Side-chain replacements in a nanobody against a Polaribacter HPt domain-containing protein

Target sequence: MQIENILTSEVVDLTSLKSFFSSDKDSLIQLVTVYLSDTKPRLALLKKSMDNVNYEEVRSICHFLKSSLGLMGVSCLEEITSLEKRAQNLDPEPIINERLQPITKVLDESIVEYQRILDQLQAL

Starting nanobody: QVQLQESGGGLVQAGGSLRLSCAASGNTSSILVIGWYRQAPGKEREFVAGIFKTLTLYADSVKGRFTISRDNAKNTVYLQMNSLKPEDTAVYYCAALLAPRRIIYWGQGTQVTVSS

Folding the sequences together gives this model.
């Protein structure tokens, strides 16, 4: 399987990875590995905040993930940016929780998809 | 919009060293990834090294010989090239990928020539 066939997805937008890192397999493996290792534990903390909102933690995680979501083409960048501001402004917990639900779903889906991509890259 | 200006290219003997610089100006806060590409005569432009956040990335052909670094105060990215080989001869381009449109901006290039 060629790298260009592996870098196809209906879940994440791979345009930036393709255009900047083209066929450099090792860089792609490193980027996806770092994405997964950074995002999994932070997603768990966001899910925990749905029970009892930790405003600074939510804000900090949203801030941290923005550049990764931009590069990795994960489709919740606008929602993460908005949630960062709402957490900073101390918006009511029901508003924060309402925004967290779709974000955590998109992050979950991106993790599954990037794990698939990583497995295929490593099999080359 | 960002402007990238490379410097530091030249002629060097095999086994020698050079350090390339890329000064970035304009909307530098929107840069997601910054790094170096090269293009040898008759070949396609290829990735050399890049920086994303604190992660440094290298093409296999340069690992262990090249080091990318960044001075945020000067908005400058460096490529330290050691143990240079004739096959490293190319025009080296600084490149930056910018948010949110994810457009790549290119510098003008600097020639590196490694003689045997």
């Amino acid at each position: 399987m060629q790298i260009e066939n592996i870098l196809t997805s209906e879940v994440v937008d791979l345009t930036s990875l393709k255009s900047f890192f083209s066929s450099d397999k090792d860089s792609l493996i490193q980027l996806v590995t770092v994405y997964l290792s950074d995002t999994k534990p932070r997603l768990a903390l966001l899910k925990k905040s749905m029970d009892n909102v930790n405003y600074e933690e939510v804000r900090s995680i949203c801030h941290f993930l923005k550049s990764s979501l931009g590069l990795m083409g994960v489709s919740c960048l606008e929602e993460i940016t908005s949630l960062e501001k709402r957490a900073q402004n101390l918006d009511p917990e029901p508003i924060i929780n309402e925004r967290l639900q779709p974000i955590t779903k998109v992050l979950d889906e991106s993790i599954v998809e990037y794990q698939r991509i990583l497995d295929q890259l490593q099999a080359l | 919009q960002v402007q990238l200006q490379e410097s530091g290219g030249g002629l060097v003997q095999a086994g020698g060293s050079l350090r390339l610089s890329c000064a970035a100006s304009g909307n530098t806060s929107s840069i997601l990834v910054i790094g170096w590409y090269r293009q040898a005569p008759g070949k396609e432009r290829e990735f050399v090294a890049g920086i994303f956040k604190t992660l440094t990335l290298y093409a296999d052909s340069v690992k262990g010989r090249f080091t990318i670094s960044r001075d945020n105060a000067k908005n400058t990215v460096y490529l330290q090239m050691n143990s240079l080989k004739p096959e490293d001869t190319a025009v080296y381009y600084c490149a930056a990928l910018l948010a949110p449109r994810r457009i790549i901006y290119w510098g003008q290039g600097t020639q590196v020539t490694v003689s045997s």

The site is mostly helical, with hydrophobic target residues (Phe20, Phe21, Leu31, Val34, Leu71) accompanied by serines and aspartates. The nanobody meets it with all three CDR loops and part of its framework. Numbering is sequential along each chain, not by an antibody scheme, and residues are the nanobody's unless marked as the target's. All structures and binding changes here are computed, not measured.

1. Leu55Phe gives a large predicted loss against the starting design. In CDR2, Leu55 rests against target Leu31 and Val34, whereas the variant cannot be placed reliably on the target. A rigid aromatic ring may be too bulky for this spot.

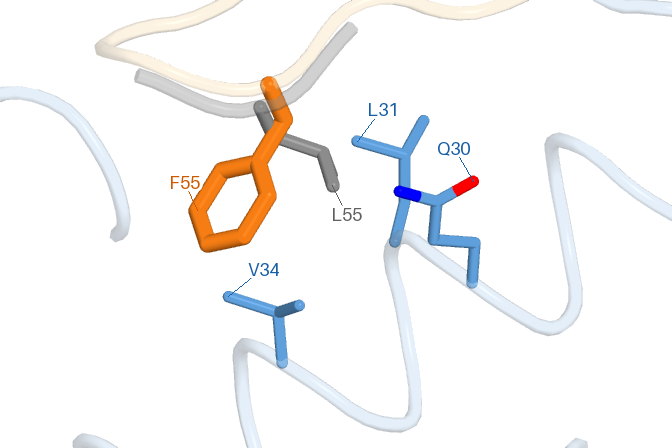
Leu55Phe beside target Gln30, Leu31 and Val34, with the old side chain gray, the new one orange and target residues blue. These views use one predicted model apiece and draw its polar contacts as dashes; the description keeps to bonds found in a majority of the models.

2. Ile103Pro is predicted to bind more tightly and becomes the current lead. Neither side chain at this CDR3 position keeps a steady target contact. However, Leu32, Pro100 and Arg101 gain contacts with target Leu71, Gly70 and Asp13, respectively, while Arg102 loses its salt bridge to that aspartate. Proline restricts the backbone and may favor a better-fitting loop shape.

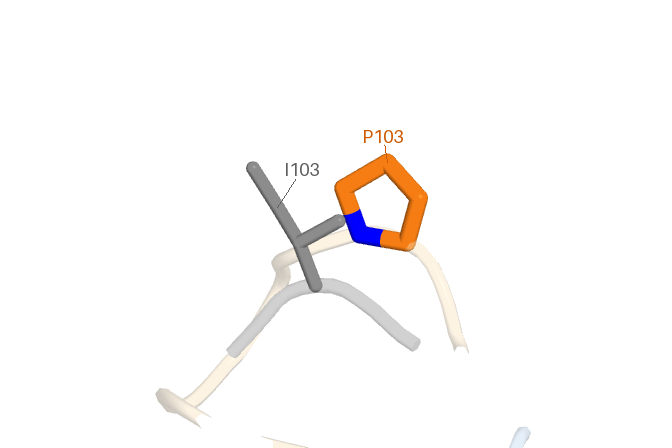
Ile103Pro, with no target residue close enough to draw.

3. Phe52His leaves predicted binding about the same, so phenylalanine stays. This CDR2 residue lies against target Leu31, Ser67, Ser68 and Leu71, and histidine keeps all but Ser68. Neighboring contacts show both gains and losses. A smaller, more polar ring apparently covers this patch adequately.

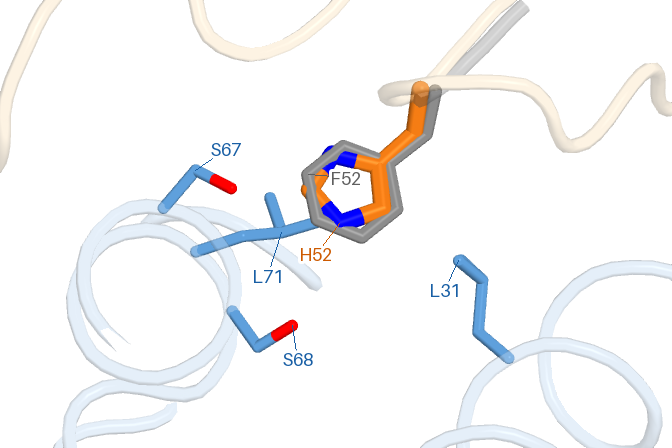
Phe52His among target Leu31, Ser67, Ser68 and Leu71.

4. Ile34Leu + Pro100Asn makes no real predicted difference and is not kept. In CDR1, position 34 loses a marginal contact with target Phe20. In CDR3, Asn100 trades proline's packing against target Gly70 for hydrogen bonds to target Asp13 and Ser16. Such bonds replace bonds to water, which may be why they bring no net benefit.

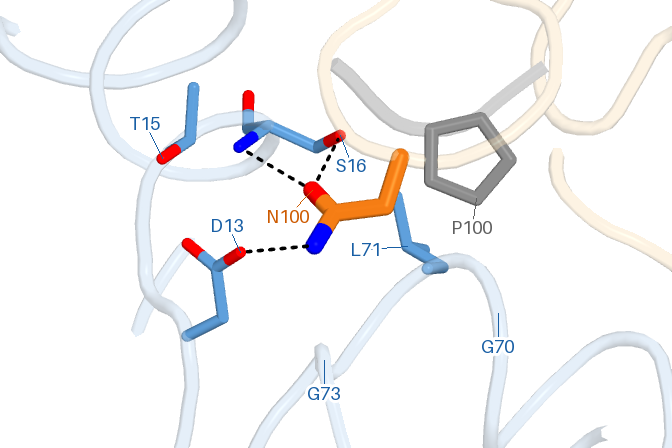
Pro100Asn near target Asp13, Ser16 and Gly70.

5. Gly35Met + Phe52Tyr is predicted to bind far more weakly, and no dependable complex emerges. Gly35 in CDR1 only grazes target Phe20, but methionine could crowd it. Tyrosine adds a hydroxyl that may not fit near target Leu31 and Leu71. Either replacement could be responsible.

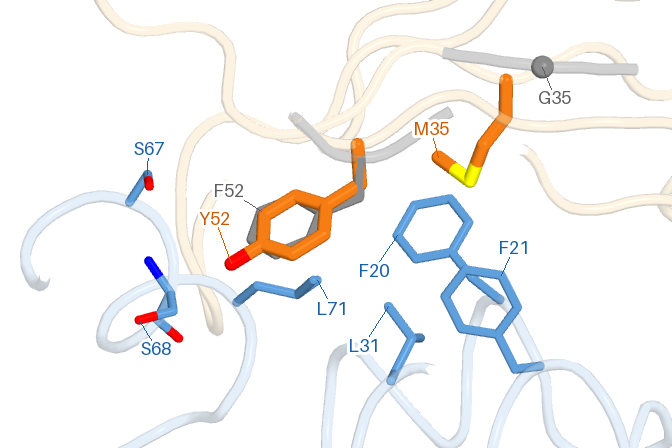
Phe52Tyr and Gly35Met with target Phe20, Phe21, Leu31 and Leu71.

6. Lys53Arg + Ala59Thr brings a predicted gain, and both CDR2 replacements enter the current lead. Arg53 keeps lysine's hydrogen bonds to target Ser67, Ser68 and the Phe64 backbone. It also lies against that phenylalanine and forms a salt bridge with target Asp38, as suits its longer reach and broad charged end. Thr59 hydrogen-bonds to target Asp24, which alanine only brushes. Both plausibly help, but their shares are unknown.

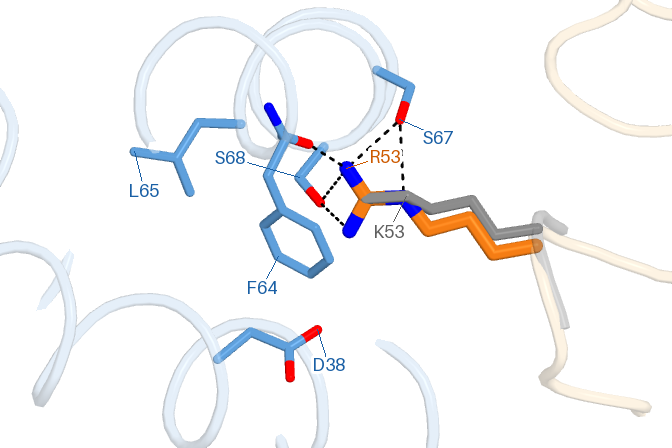
Lys53Arg with target Asp38, Phe64, Ser67 and Ser68.

7. Phe52His, now alongside Arg53, again produces no clear predicted change. Both rings contact target Leu31, Ser67 and Leu71, although the variant loses the Arg101 backbone hydrogen bond to target Ser16. The current lead keeps phenylalanine.

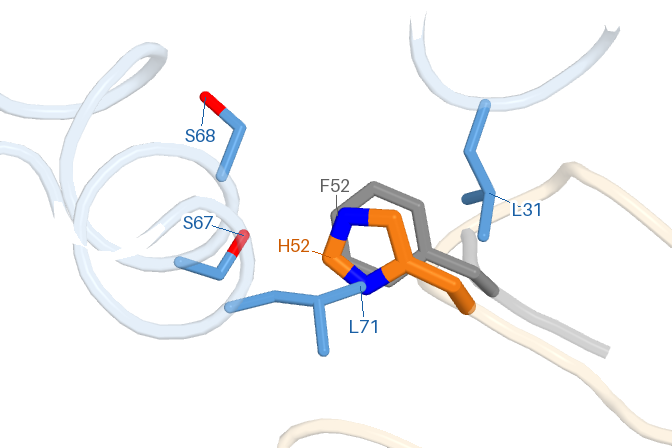
Phe52His against target Leu31, Ser67 and Leu71.

8. Leu55Ile + Ala96Lys results in a predicted loss. Leucine reaches target Gln30, Leu31 and Val34, but isoleucine reaches only Val34. Position 96 in CDR3 stays at the fringe of target Phe20, and Tyr37 and Arg53 lose hydrogen bonds to target Ser19 and Ser67, respectively. Together with Leu55Phe, this suggests that shape matters at position 55, though the lysine may contribute.

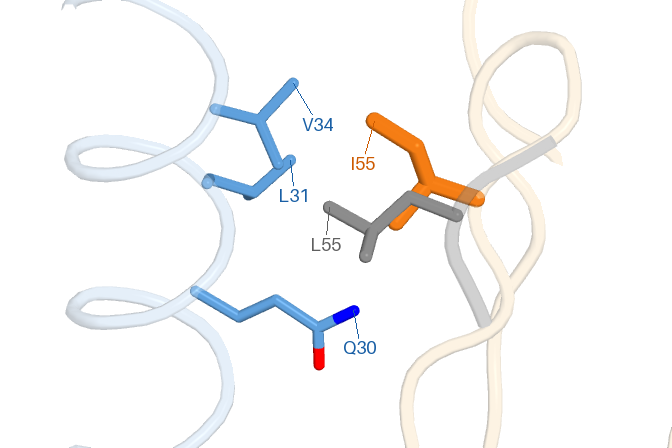
Leu55Ile next to target Gln30, Leu31 and Val34.

9. With Ser30Gly + Phe52His, predicted binding holds level, and neither is adopted. Position 30 in CDR1 has no lasting target contact either way. His52 loses target Ser67 but retains Leu31 and Leu71, hinting that the leucines matter more. The Arg101 backbone bond to target Ser16 again disappears.

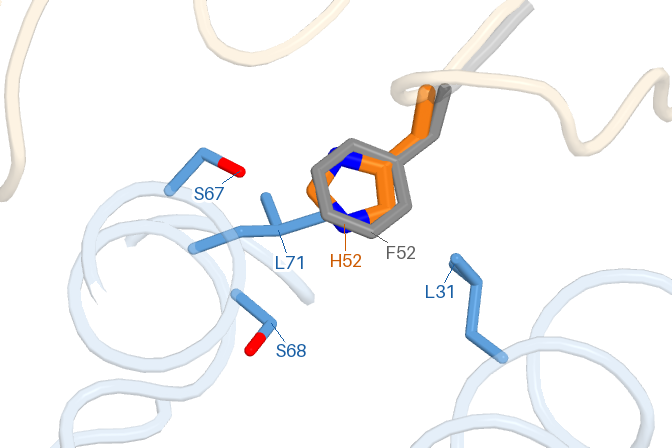
Phe52His with target Leu31, Ser67, Ser68 and Leu71.

10. Phe52Glu + Arg53Leu causes a large predicted loss. Glu52 keeps only target Leu71 and brings a charge to a partly hydrophobic patch. Leu53 cannot form arginine's salt bridge or hydrogen bonds and merely skims target Ser67. Leu32, Val33 and Tyr37 also lose contacts. Both replacements look unsuitable, but their effects cannot be separated.

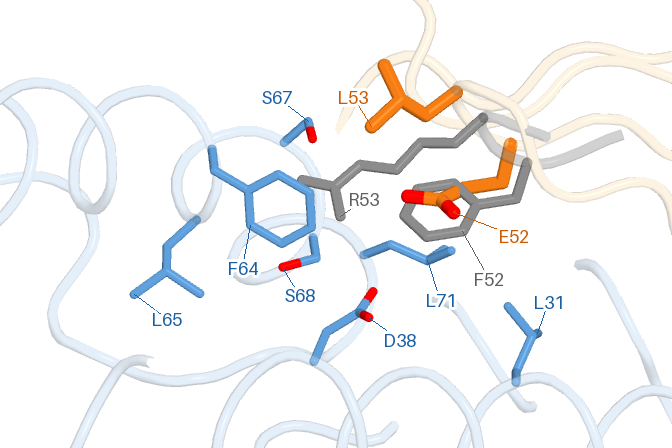
Phe52Glu and Arg53Leu near target Leu31, Asp38, Phe64, Ser67 and Leu71.

11. Ile34Thr + Leu57Gly is expected to bind much more weakly. Position 34 remains peripheral to target Phe20. In CDR2, glycine removes a side chain nestled among target Phe21, Ser27, Gln30 and Leu31, while framework residues Tyr37 and Phe47 also lose contacts. New backbone hydrogen bonds from Thr56 and Tyr58 to target Ser27 and Asp24 do not compensate. The missing leucine is the likelier cause, though it is not tested alone.

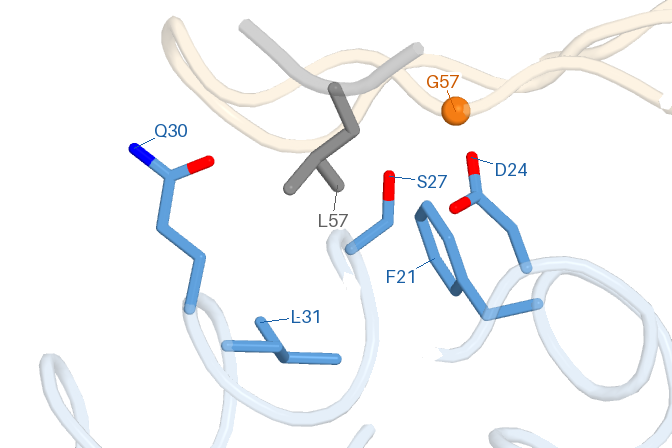
Leu57Gly among target Phe21, Ser27, Gln30 and Leu31.

12. Ser30Gly by itself is predicted to be neutral, so serine stays. Neither residue engages the target consistently, which fits a position contributing little to the interface.

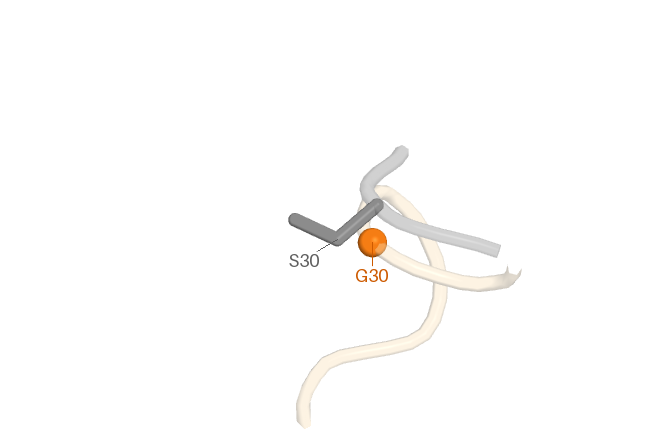
Ser30Gly, with no target residue within drawing range.

13. For Phe52Gln + Ala95Phe, the predicted loss is large, and the binding arrangement becomes uncertain. Glutamine removes the ring lying against target Leu31, Ser67 and Leu71. Ala95 in CDR3 already touches target Phe20, so phenylalanine may overfill that space. Neither explanation is isolated.

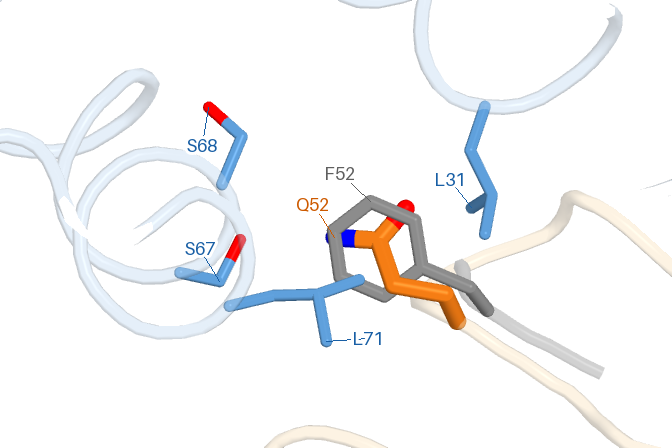
Phe52Gln near target Leu31, Ser67, Ser68 and Leu71.

14. Arg53Gly + Arg101Asp is predicted to bind far more weakly. Both positions lose all steady target contact. Arg53's network around target Asp38 disappears, as do Arg101's salt bridge to target Asp13 and hydrogen bonds to target Thr15 and Ser16. Aspartate could also repel target Asp13. The pair suggests that these acidic spots favor positive partners, without showing which matters more.

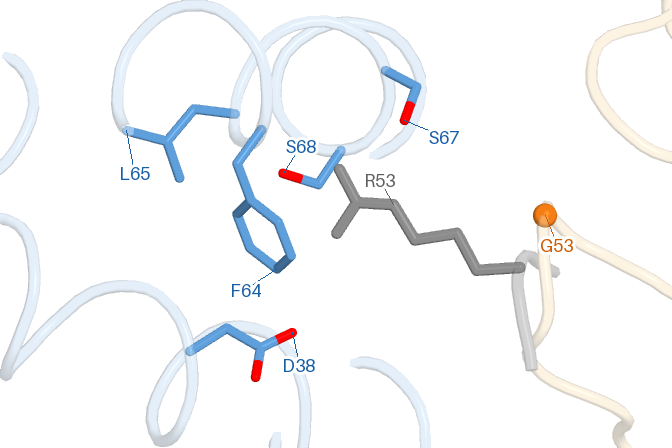
Arg53Gly with target Asp38, Phe64, Ser67 and Ser68.

15. Tyr58Pro + Arg102Lys yields a predicted gain and becomes the current lead. Tyr58 in CDR2 only brushes target Asp24 and Ser27, and proline makes no steady contact. Nor does either residue at CDR3 position 102. Tyr37 gains a hydrogen bond to target Ser22, perhaps through a small repositioning, but the contacts do not show which replacement helps or how.

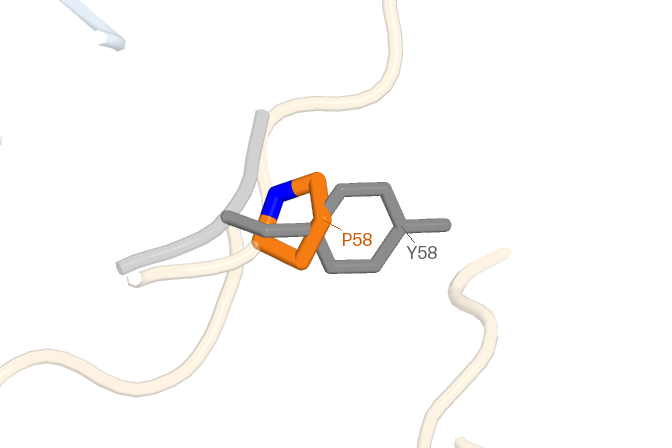
Tyr58Pro, with no target residue near enough to show.

16. Ile104Val has essentially no predicted effect, and isoleucine stays. Both branched CDR3 side chains sit against target Phe20, so the extra carbon seems dispensable.

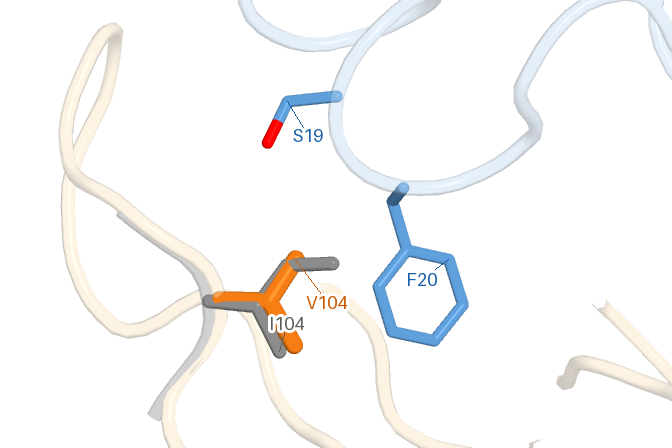
Ile104Val beside target Ser19 and Phe20.

The best design overall is variant 15, carrying Lys53Arg + Tyr58Pro + Ala59Thr + Arg102Lys + Ile103Pro. It is predicted to bind far more tightly than the starting nanobody, with a confidently modelled interface.

Final nanobody: QVQLQESGGGLVQAGGSLRLSCAASGNTSSILVIGWYRQAPGKEREFVAGIFRTLTLPTDSVKGRFTISRDNAKNTVYLQMNSLKPEDTAVYYCAALLAPRKPIYWGQGTQVTVSS

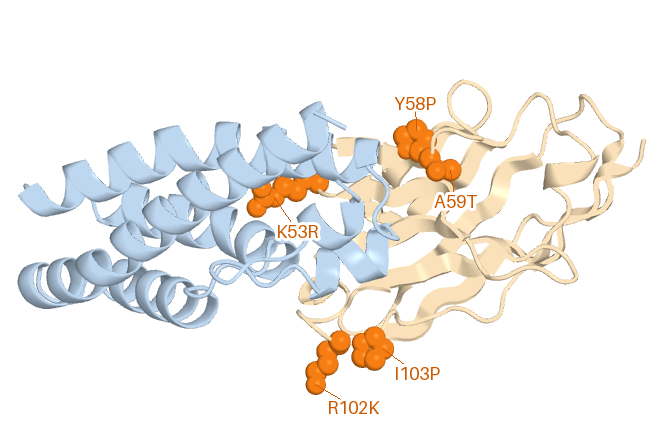
The final complex, with the target pale blue, the nanobody pale orange and side chains that differ from the start as orange spheres.

The predictions favor a close-fitting hydrophobic center. Val33, Phe47, Ala95 and Ile104 surround target Phe20, with valine also acceptable at 104, while Tyr37 hydrogen-bonds to the nearby target backbone and Ser22. Leucines at 55 and 57 cover the helix bearing target Leu31. Position 52 suits a phenylalanine or histidine ring between target Leu31 and Leu71.

Around that center, the favored design pairs Arg53 with target Asp38, Arg101 with target Asp13, Lys63 with target Asp26 and Thr59 with target Asp24. Proline at 103 is favored without contacting the target, as is the Pro58 and Lys102 combination.

The clearest thing to avoid is phenylalanine at 55. Predictions for paired replacements also argue, less specifically, against isoleucine at 55, bulk at 35 or 95, glycine at 57, losing the positive charges at 53 and 101, and tyrosine, glutamate or glutamine at 52.